# Editing a minibinder against a DUF2947 family protein

The target is a DUF2947 family protein from Flavobacteriales.

Target sequence: MKDFEKQMTQYWMKEFPSVWSFLGSPEEAGKIPTEHKDQIHFLNEKGTVLIEQFLESSKMTKGFPFKPFNDYFKRIEDFRITENCDTEIKEWLYNKGIPFSKYVFIDYDRSGHALMLTWKMILKYWEGIFFAEDLLVFDSALQWGLFYYHGDQLWFGSEVIFKPKAEAQRTIEMNEILKSLSNANKGYEA

Starting binder sequence: FKHLRKKIKQLKYHQKALKGWENIVKDDKASKEDRAQAAKNADKSEHIVDKAIDSIEQLIARLAAQ

In silico complex, binder last:
């Protein structure tokens, strides 16, 4: 799984998208602090497709949006986004215990791009990220997931349900994705 | 309400973008490549608009119940 995260960095866009994103207009996105820009990486079209394939192979998103994570995680916590909930949602996210510097993935943004960004940036920009779309925040280890539903509901899933057959099959499918990434890189660079 | 106003602002932006892409799709003076890209962009904008409308409707329903 760390190989997947490492390999996906090759698909980091050099510049933010020229369209509306979770950061607002391109002008608004251009005004965020440089230290935040260094922690937010939109993925190009190829990287975005690979994220979609990675998630599909994981089976984590099975049953969305009706019962998020119900067959995947033992623990599911929810949070309702309301007016002026900044302190409450930041405390709720903080209490998940994810290291601030850890890079995580977002599978979809209204710019059309998946993302890699630090957990700190999730907390800092939660209001723009969790806004009028359906999306999943996750790490490459697939040990937790954070699903936002455009009705302003969040679910956090943790503690993977152990299913030996299903786990073995997921490992096979993910290794095929990693092989495809390695072959594509050789074709590009060689 | 600040949250609702932000949702409405985003909706209006993408409705305008959708109309702009649709105008390019039917512009005989635009290249076939430009029209094809505009059609893809229109599909994305339409999805965003539909999701934003549903999000706004759900928020309004919750506020009215309070």
């Amino acid at each position: 799984m760390k190989d997947f995260e490492k390999q996906m960095t090759q698909y980091w866009m050099k510049e933010f998208p020229s369209v509306w994103s979770f950061l607002g207009s391109p002008e608004e996105a251009g005004k965020i602090p440089t230290e935040h820009k260094d922690q937010i990486h939109f993925l190009n079209e190829k990287g975005t497709v690979l994220i979609e394939q990675f998630l599909e192979s994981s089976k984590m998103t099975k049953g969305f949006p009706f019962k998020p994570f119900n067959d995947y995680f033992k623990r599911i916590e929810d949070f309702r986004i309301t007016e002026n909930c900044d302190t409450e949602i930041k405390e709720w996210l903080y209490n998940k215990g994810i290291p601030f510097s850890k890079y995580v993935f977002i599978d979809y943004d209204r710019s059309g791009h998946a993302l890699m960004l630090t957990w700190k940036m999730i907390l800092k920009y939660w209001e723009g990220i969790f806004f009028a779309e359906d999306l999943l925040v996750f790490d490459s280890a697939l040990q937790w997931g954070l699903f936002y539903y455009h009705g302003d509901q969040l679910w956090f899933g943790s503690e993977v349900i152990f299913k030996p057959k299903a786990e073995a099959q997921r490992t096979i499918e993910m290794n095929e994705i990693l092989k495809s990434l390695s072959n594509a890189n050789k074709g590009y660079e060689a | 309400f600040k949250h609702l106003r932000k949702k409405i602002k985003q909706l209006k932006y993408h409705q305008k973008a959708l109309k702009g892409w649709e105008n390019i799709v039917k512009d005989d003076k635009a290249s076939k490549e430009d029209r094809a890209q505009a059609a893809k962009n229109a599909d994305k904008s339409e999805h965003i608009v539909d999701k934003a409308i549903d999000s706004i409707e759900q928020l309004i329903a919750r506020l009215a119940a309070q």

Every structure and every effect on binding described here is a computer prediction, not a measurement.

## Asp54Ser + Gln58Leu

Problem: What does Asp54Ser + Gln58Leu, on the binder's second helix, do to the starting design, our first baseline?

Solution: It is predicted to impair binding, so the baseline stays. Binder Asp54 and Gln58 hydrogen-bond to target His150 and Tyr149, respectively. The variant cannot be placed reliably, perhaps because serine is shorter and leucine's side chain cannot hydrogen-bond.

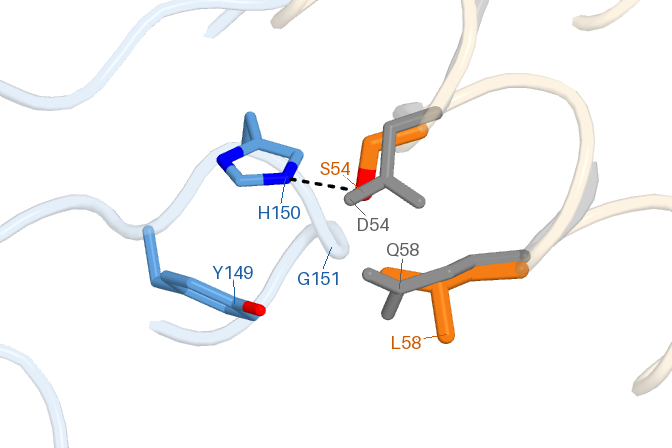
Asp54Ser + Gln58Leu, with old side chains gray, new ones orange, and target Tyr149, His150 and Gly151 blue. Here and below, any dashes link polar atoms that lie close in one sampled model; some don't hold up in repeat predictions, and the text doesn't count them.

## His3Arg

Problem: How does His3Arg, early in the first helix, fare?

Solution: It comes out ahead in the prediction and becomes the baseline. Histidine rests against target Phe131 and hydrogen-bonds to Asp152. Arginine leaves Phe131 but forms a salt bridge with Asp152, lies against Ile81 and bonds to Phe130's backbone. Its length and positive charge probably suit this acidic site.

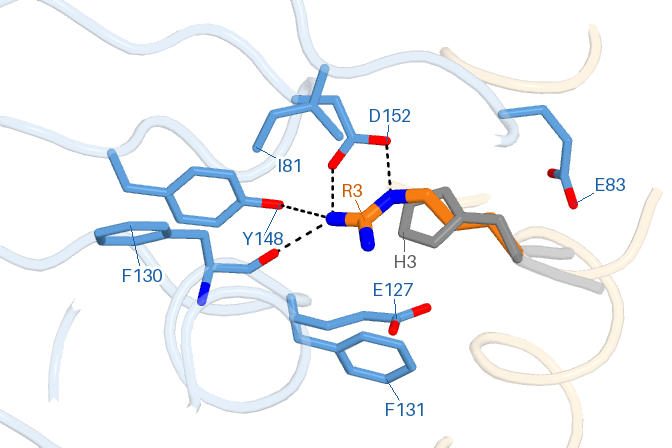
His3Arg with target Ile81, Glu83, Phe130, Phe131 and Asp152.

## Lys7Glu

Problem: What follows from Lys7Glu, one helical turn along?

Solution: A large predicted loss, and the edit is dropped. Binder Lys7 pairs with target Asp152, lies against Phe131 and bonds to its backbone. With glutamate, no dependable binding arrangement emerges, plausibly because two negative charges would face each other.

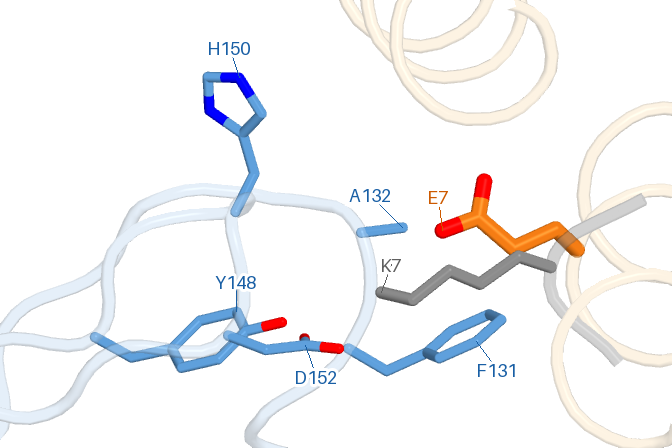
Lys7Glu with target Phe131, Tyr148 and Asp152.

## Phe1Gly + His47Tyr

Problem: What happens with Phe1Gly + His47Tyr, at the binder's N-terminus and in its second helix?

Solution: The pair is predicted to improve binding and joins the baseline. Binder His47 has no consistent partner, whereas Tyr47 hydrogen-bonds to target Asp109 and rests against Arg110 and Glu133. Position 1 only grazes target Glu83 either way. The tyrosine's contacts offer one explanation, but the edits are not tested separately, and first-helix contacts shift too.

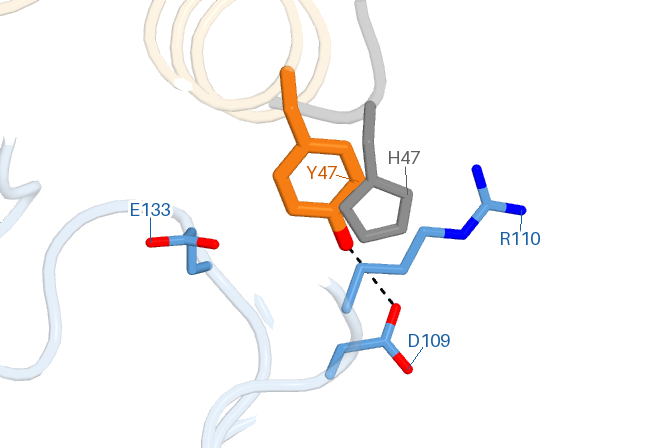
His47Tyr with target Asp109, Arg110 and Glu133.

## Lys6Phe + Tyr13Gly + Lys44Tyr

Problem: How does Lys6Phe + Tyr13Gly + Lys44Tyr, spanning both helices, compare?

Solution: It brings a predicted gain, and all three edits carry forward. Binder position 6 gives up its salt bridge to target Glu127, with phenylalanine covering Glu127 and Gly128. Gly13 sheds most of tyrosine's contact with target Gly24 to Pro26.

At binder position 44, lysine touches target Val19 and pairs with Glu133. Tyrosine nestles among Val19, Trp20, Arg110, Ser111 and Glu133, hydrogen-bonding to Ser21 and Glu133. That broader fit may offset the lost contacts, though no single edit can take the credit.

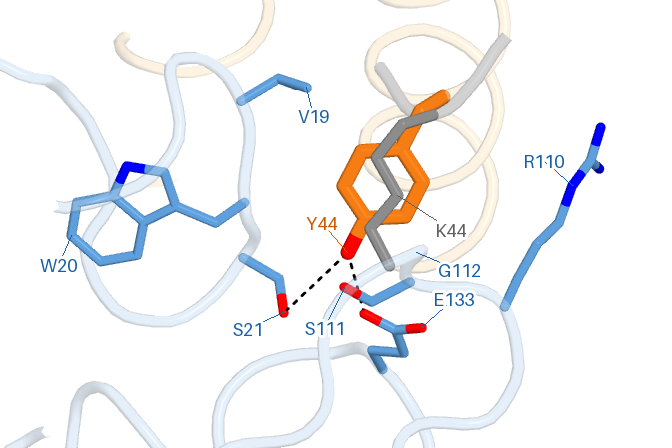
Lys44Tyr with target Val19, Trp20, Ser21, Arg110 and Glu133.

## Trp21Phe

Problem: What does Trp21Phe do in the first helix?

Solution: Predicted binding is about the same, so the baseline stands. Tryptophan touches target Ser18, and phenylalanine adds Val19, while binder Asn41 loses its hydrogen bond to Ser18. These changes may cancel out.

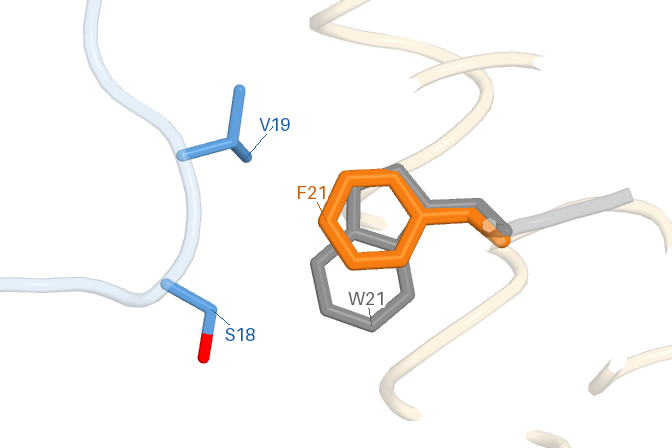
Trp21Phe with target Ser18 and Val19.

## Asp28Pro + Asn41Asp

Problem: What about Asp28Pro + Asn41Asp, in the binder's connecting loop and second helix?

Solution: The prediction is roughly level, and neither edit is kept. Position 28 has no lasting target contact in either form. Like asparagine, the similarly shaped Asp41 bonds to target Ser18 and touches Val19.

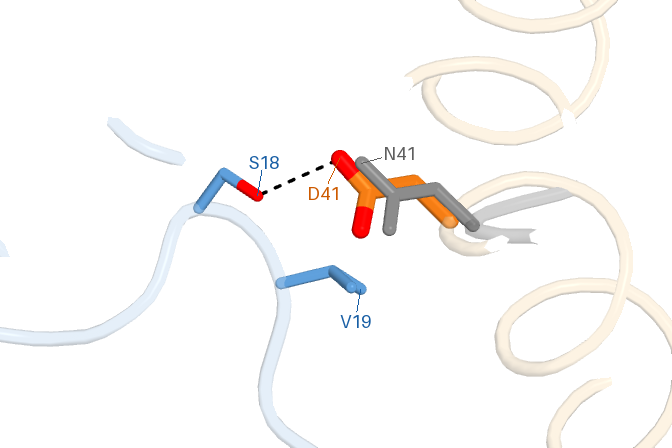
Asn41Asp with target Ser18 and Val19.

## Gly1His + Asn41Asp

Problem: How does Gly1His + Asn41Asp fare?

Solution: Predicted binding hardly moves, leaving the baseline in place. Binder His1 makes a backbone hydrogen bond with target Glu83, which glycine only brushes, and Asp41 again preserves asparagine's contacts. A bond at a potentially mobile chain end may be worth little.

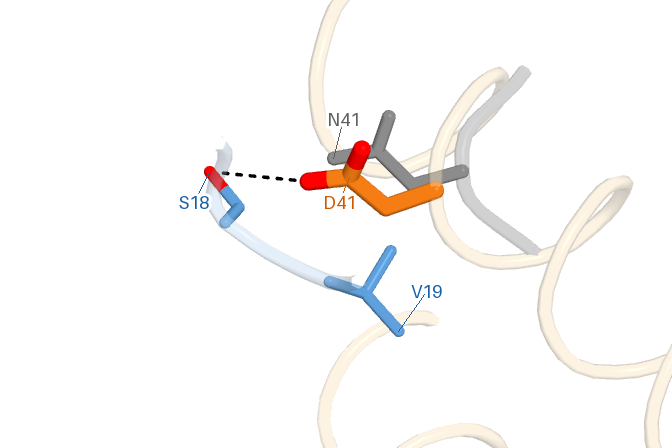
Asn41Asp beside target Ser18 and Val19.

## Lys9Arg + His14Asn + Ile48Tyr

Problem: What comes of Lys9Arg + His14Asn + Ile48Tyr, across both helices?

Solution: The variant falls far behind in the prediction and is discarded. Binder Arg9 retains the salt bridge to target Glu28. Position 14 exchanges target Ser21, Gly24 and Phe131 for Trp20. Position 48 leaves target Ser21, keeps Glu133 and adds Arg110, Phe131 and Ala132. Elsewhere, binder Lys7 loses its bond to target Tyr148. The bulkier tyrosine might displace the helices, or His14 might be missed.

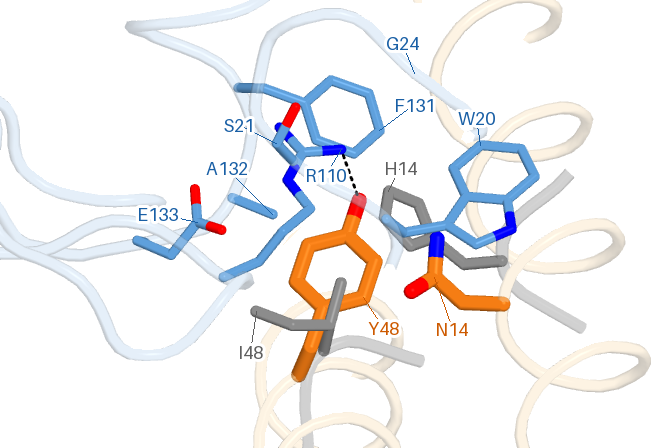
His14Asn + Ile48Tyr with target Trp20, Ser21, Arg110, Phe131 and Glu133.

## Arg3Leu + Gln10Ser + Ala52Tyr

Problem: Where does Arg3Leu + Gln10Ser + Ala52Tyr, also on both helices, land?

Solution: It is predicted to impair binding severely and is not kept. Leucine cannot reproduce Arg3's salt bridge to target Asp152, serine may fall short of Gln10's partner, target Glu28, and tyrosine could crowd target Phe131 where Ala52 fits. These remain inferences, since the variant's placement is uncertain.

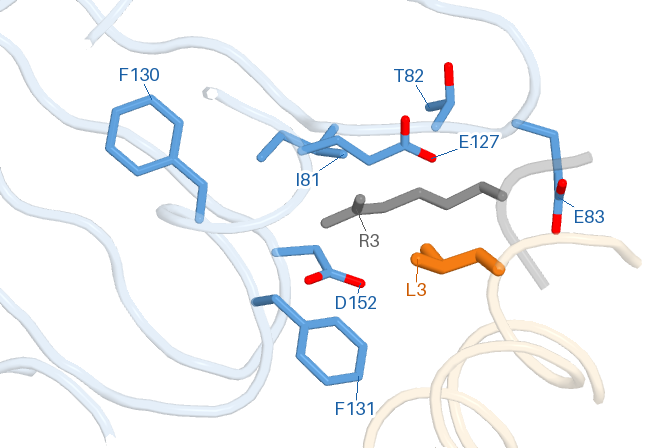
Arg3Leu with target Ile81, Glu83, Phe130 and Asp152.

## Gln10Met + Tyr44Lys

Problem: What is the effect of Gln10Met + Tyr44Lys, one edit per helix?

Solution: A predicted loss, so the baseline holds. Binder Met10 touches target Leu23, Gly24 and Phe131 but lacks glutamine's bond to Glu28. Lys44 reaches target Val19 and Ser111, bonding to the latter's backbone, but loses tyrosine's other partners. This fits a preference for tyrosine here, though either edit could be responsible.

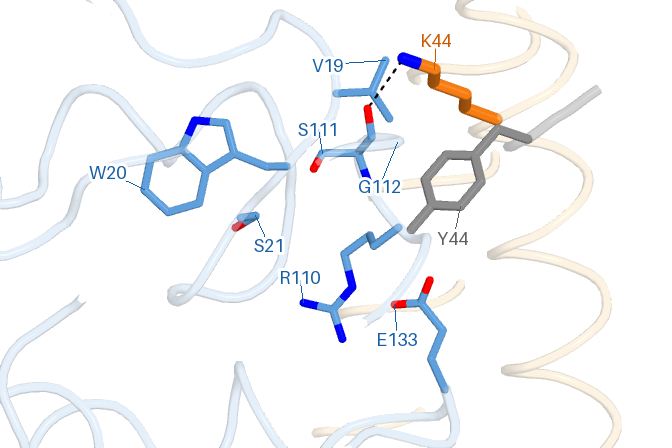
Tyr44Lys with target Val19, Trp20, Ser111 and Glu133.

## Leu11Met + Leu59Arg

Problem: How does Leu11Met + Leu59Arg, in the first and second helices, compare?

Solution: It is about even in the prediction and is not adopted. Binder position 11 only skims target Phe131 either way. Leu59 hardly reaches target Glu83, whereas arginine forms salt bridges with Glu83 and Asp152, touches Thr82 and bonds to Ile81's backbone. The contacts do not explain why no gain follows.

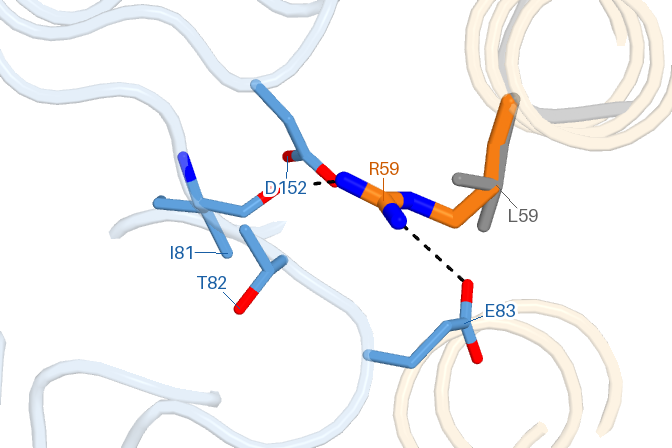
Leu59Arg with target Ile81, Thr82, Glu83 and Asp152.

## Gly1His + Leu59Arg

Problem: What does the pairing Gly1His + Leu59Arg do?

Solution: Predicted binding is essentially unchanged, and the baseline remains. Binder Arg59 makes the same new contacts, while His1, like glycine, just brushes target Glu83. Extra salt bridges need not improve a design.

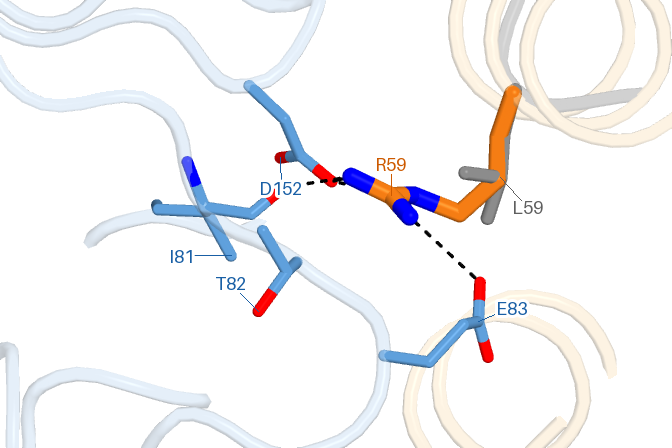
Leu59Arg beside target Ile81, Thr82, Glu83 and Asp152.

## Arg3Tyr + Gly13Asp

Problem: What happens with Arg3Tyr + Gly13Asp, both in the first helix?

Solution: A large predicted loss rules the variant out. Binder Tyr3 still touches target Ile81 and Glu83, but swaps the Asp152 salt bridge for a hydrogen bond and loses the bond to Phe130. Asp13 meets target Trp20, whereas glycine grazes Gly24. Binder Lys7 also loses hydrogen bonds and Lys9 its salt bridge, suggesting a disturbance along the helix.

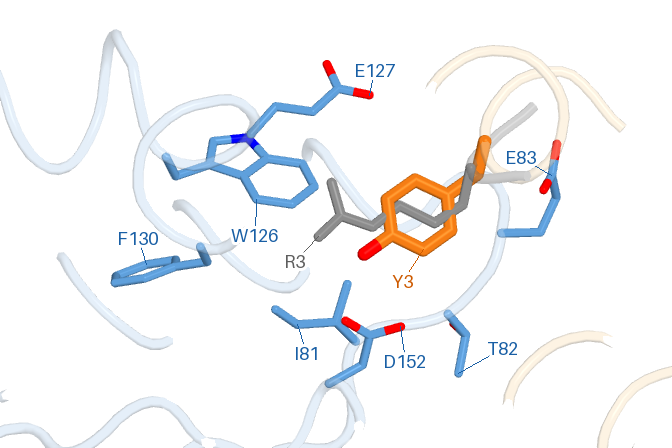
Arg3Tyr with target Ile81, Glu83, Phe130 and Asp152.

## Arg3Glu + Tyr44Glu

Problem: How does Arg3Glu + Tyr44Glu, adding an acid to each helix, fare?

Solution: It comes out far behind in the prediction and is set aside. No trustworthy complex emerges. The glutamates replace binder residues that engage target Asp152 and Glu133, so charge repulsion is a likely cause, along with the loss of tyrosine's ring.

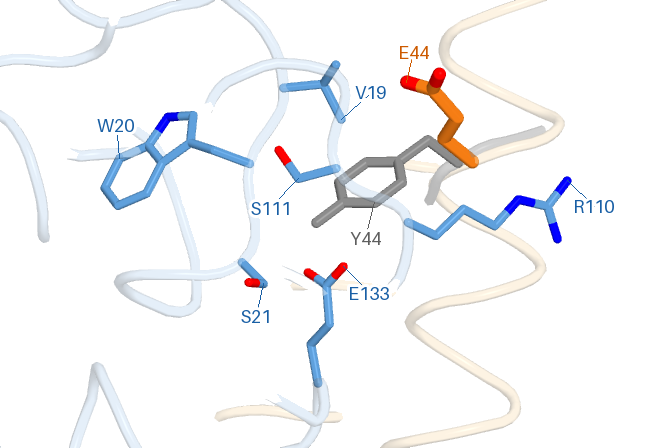
Tyr44Glu, overlaid on the baseline's pose, with target Val19, Trp20, Arg110 and Glu133.

## What this target wants from a binder

The best design carries Phe1Gly + His3Arg + Lys6Phe + Tyr13Gly + Lys44Tyr + His47Tyr. It comes out far ahead of the start in the prediction, with a confidently modelled interface.

Final binder sequence: GKRLRFKIKQLKGHQKALKGWENIVKDDKASKEDRAQAAKNADYSEYIVDKAIDSIEQLIARLAAQ

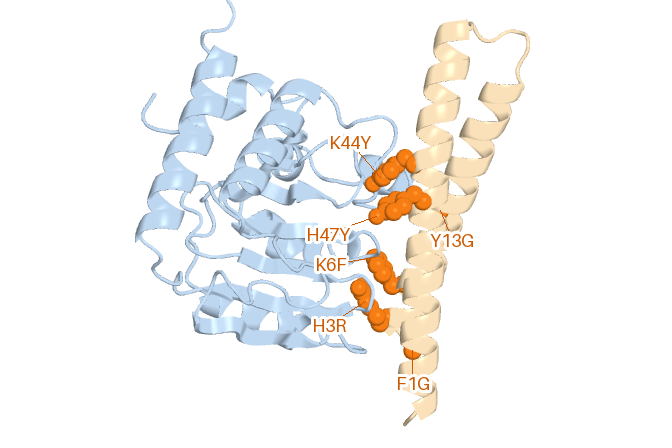
The final complex, with the target pale blue, the binder pale orange and side chains that differ from the start as orange spheres.

The predictions favor long, positive side chains at binder positions 3 and 7, where arginine and lysine pair with target Asp152 and bond to the backbone of Phe130 and Phe131. Single edits support both choices.

On the second helix, they favor ring packing combined with hydrogen bonding: Tyr44 among target Val19, Trp20 and Glu133, and Tyr47 against target Asp109 and Arg110. That evidence comes from combined edits, as does the case for Phe6 over target Glu127 and for keeping polar Asp54 and Gln58 beside target His150 and Tyr149.

The predictions disfavor glutamate at binder position 7, along with the combinations that replace Arg3 or Tyr44 or put bulky tyrosines at 48 or 52. Added contacts alone, as Arg59 shows, do not ensure a predicted gain.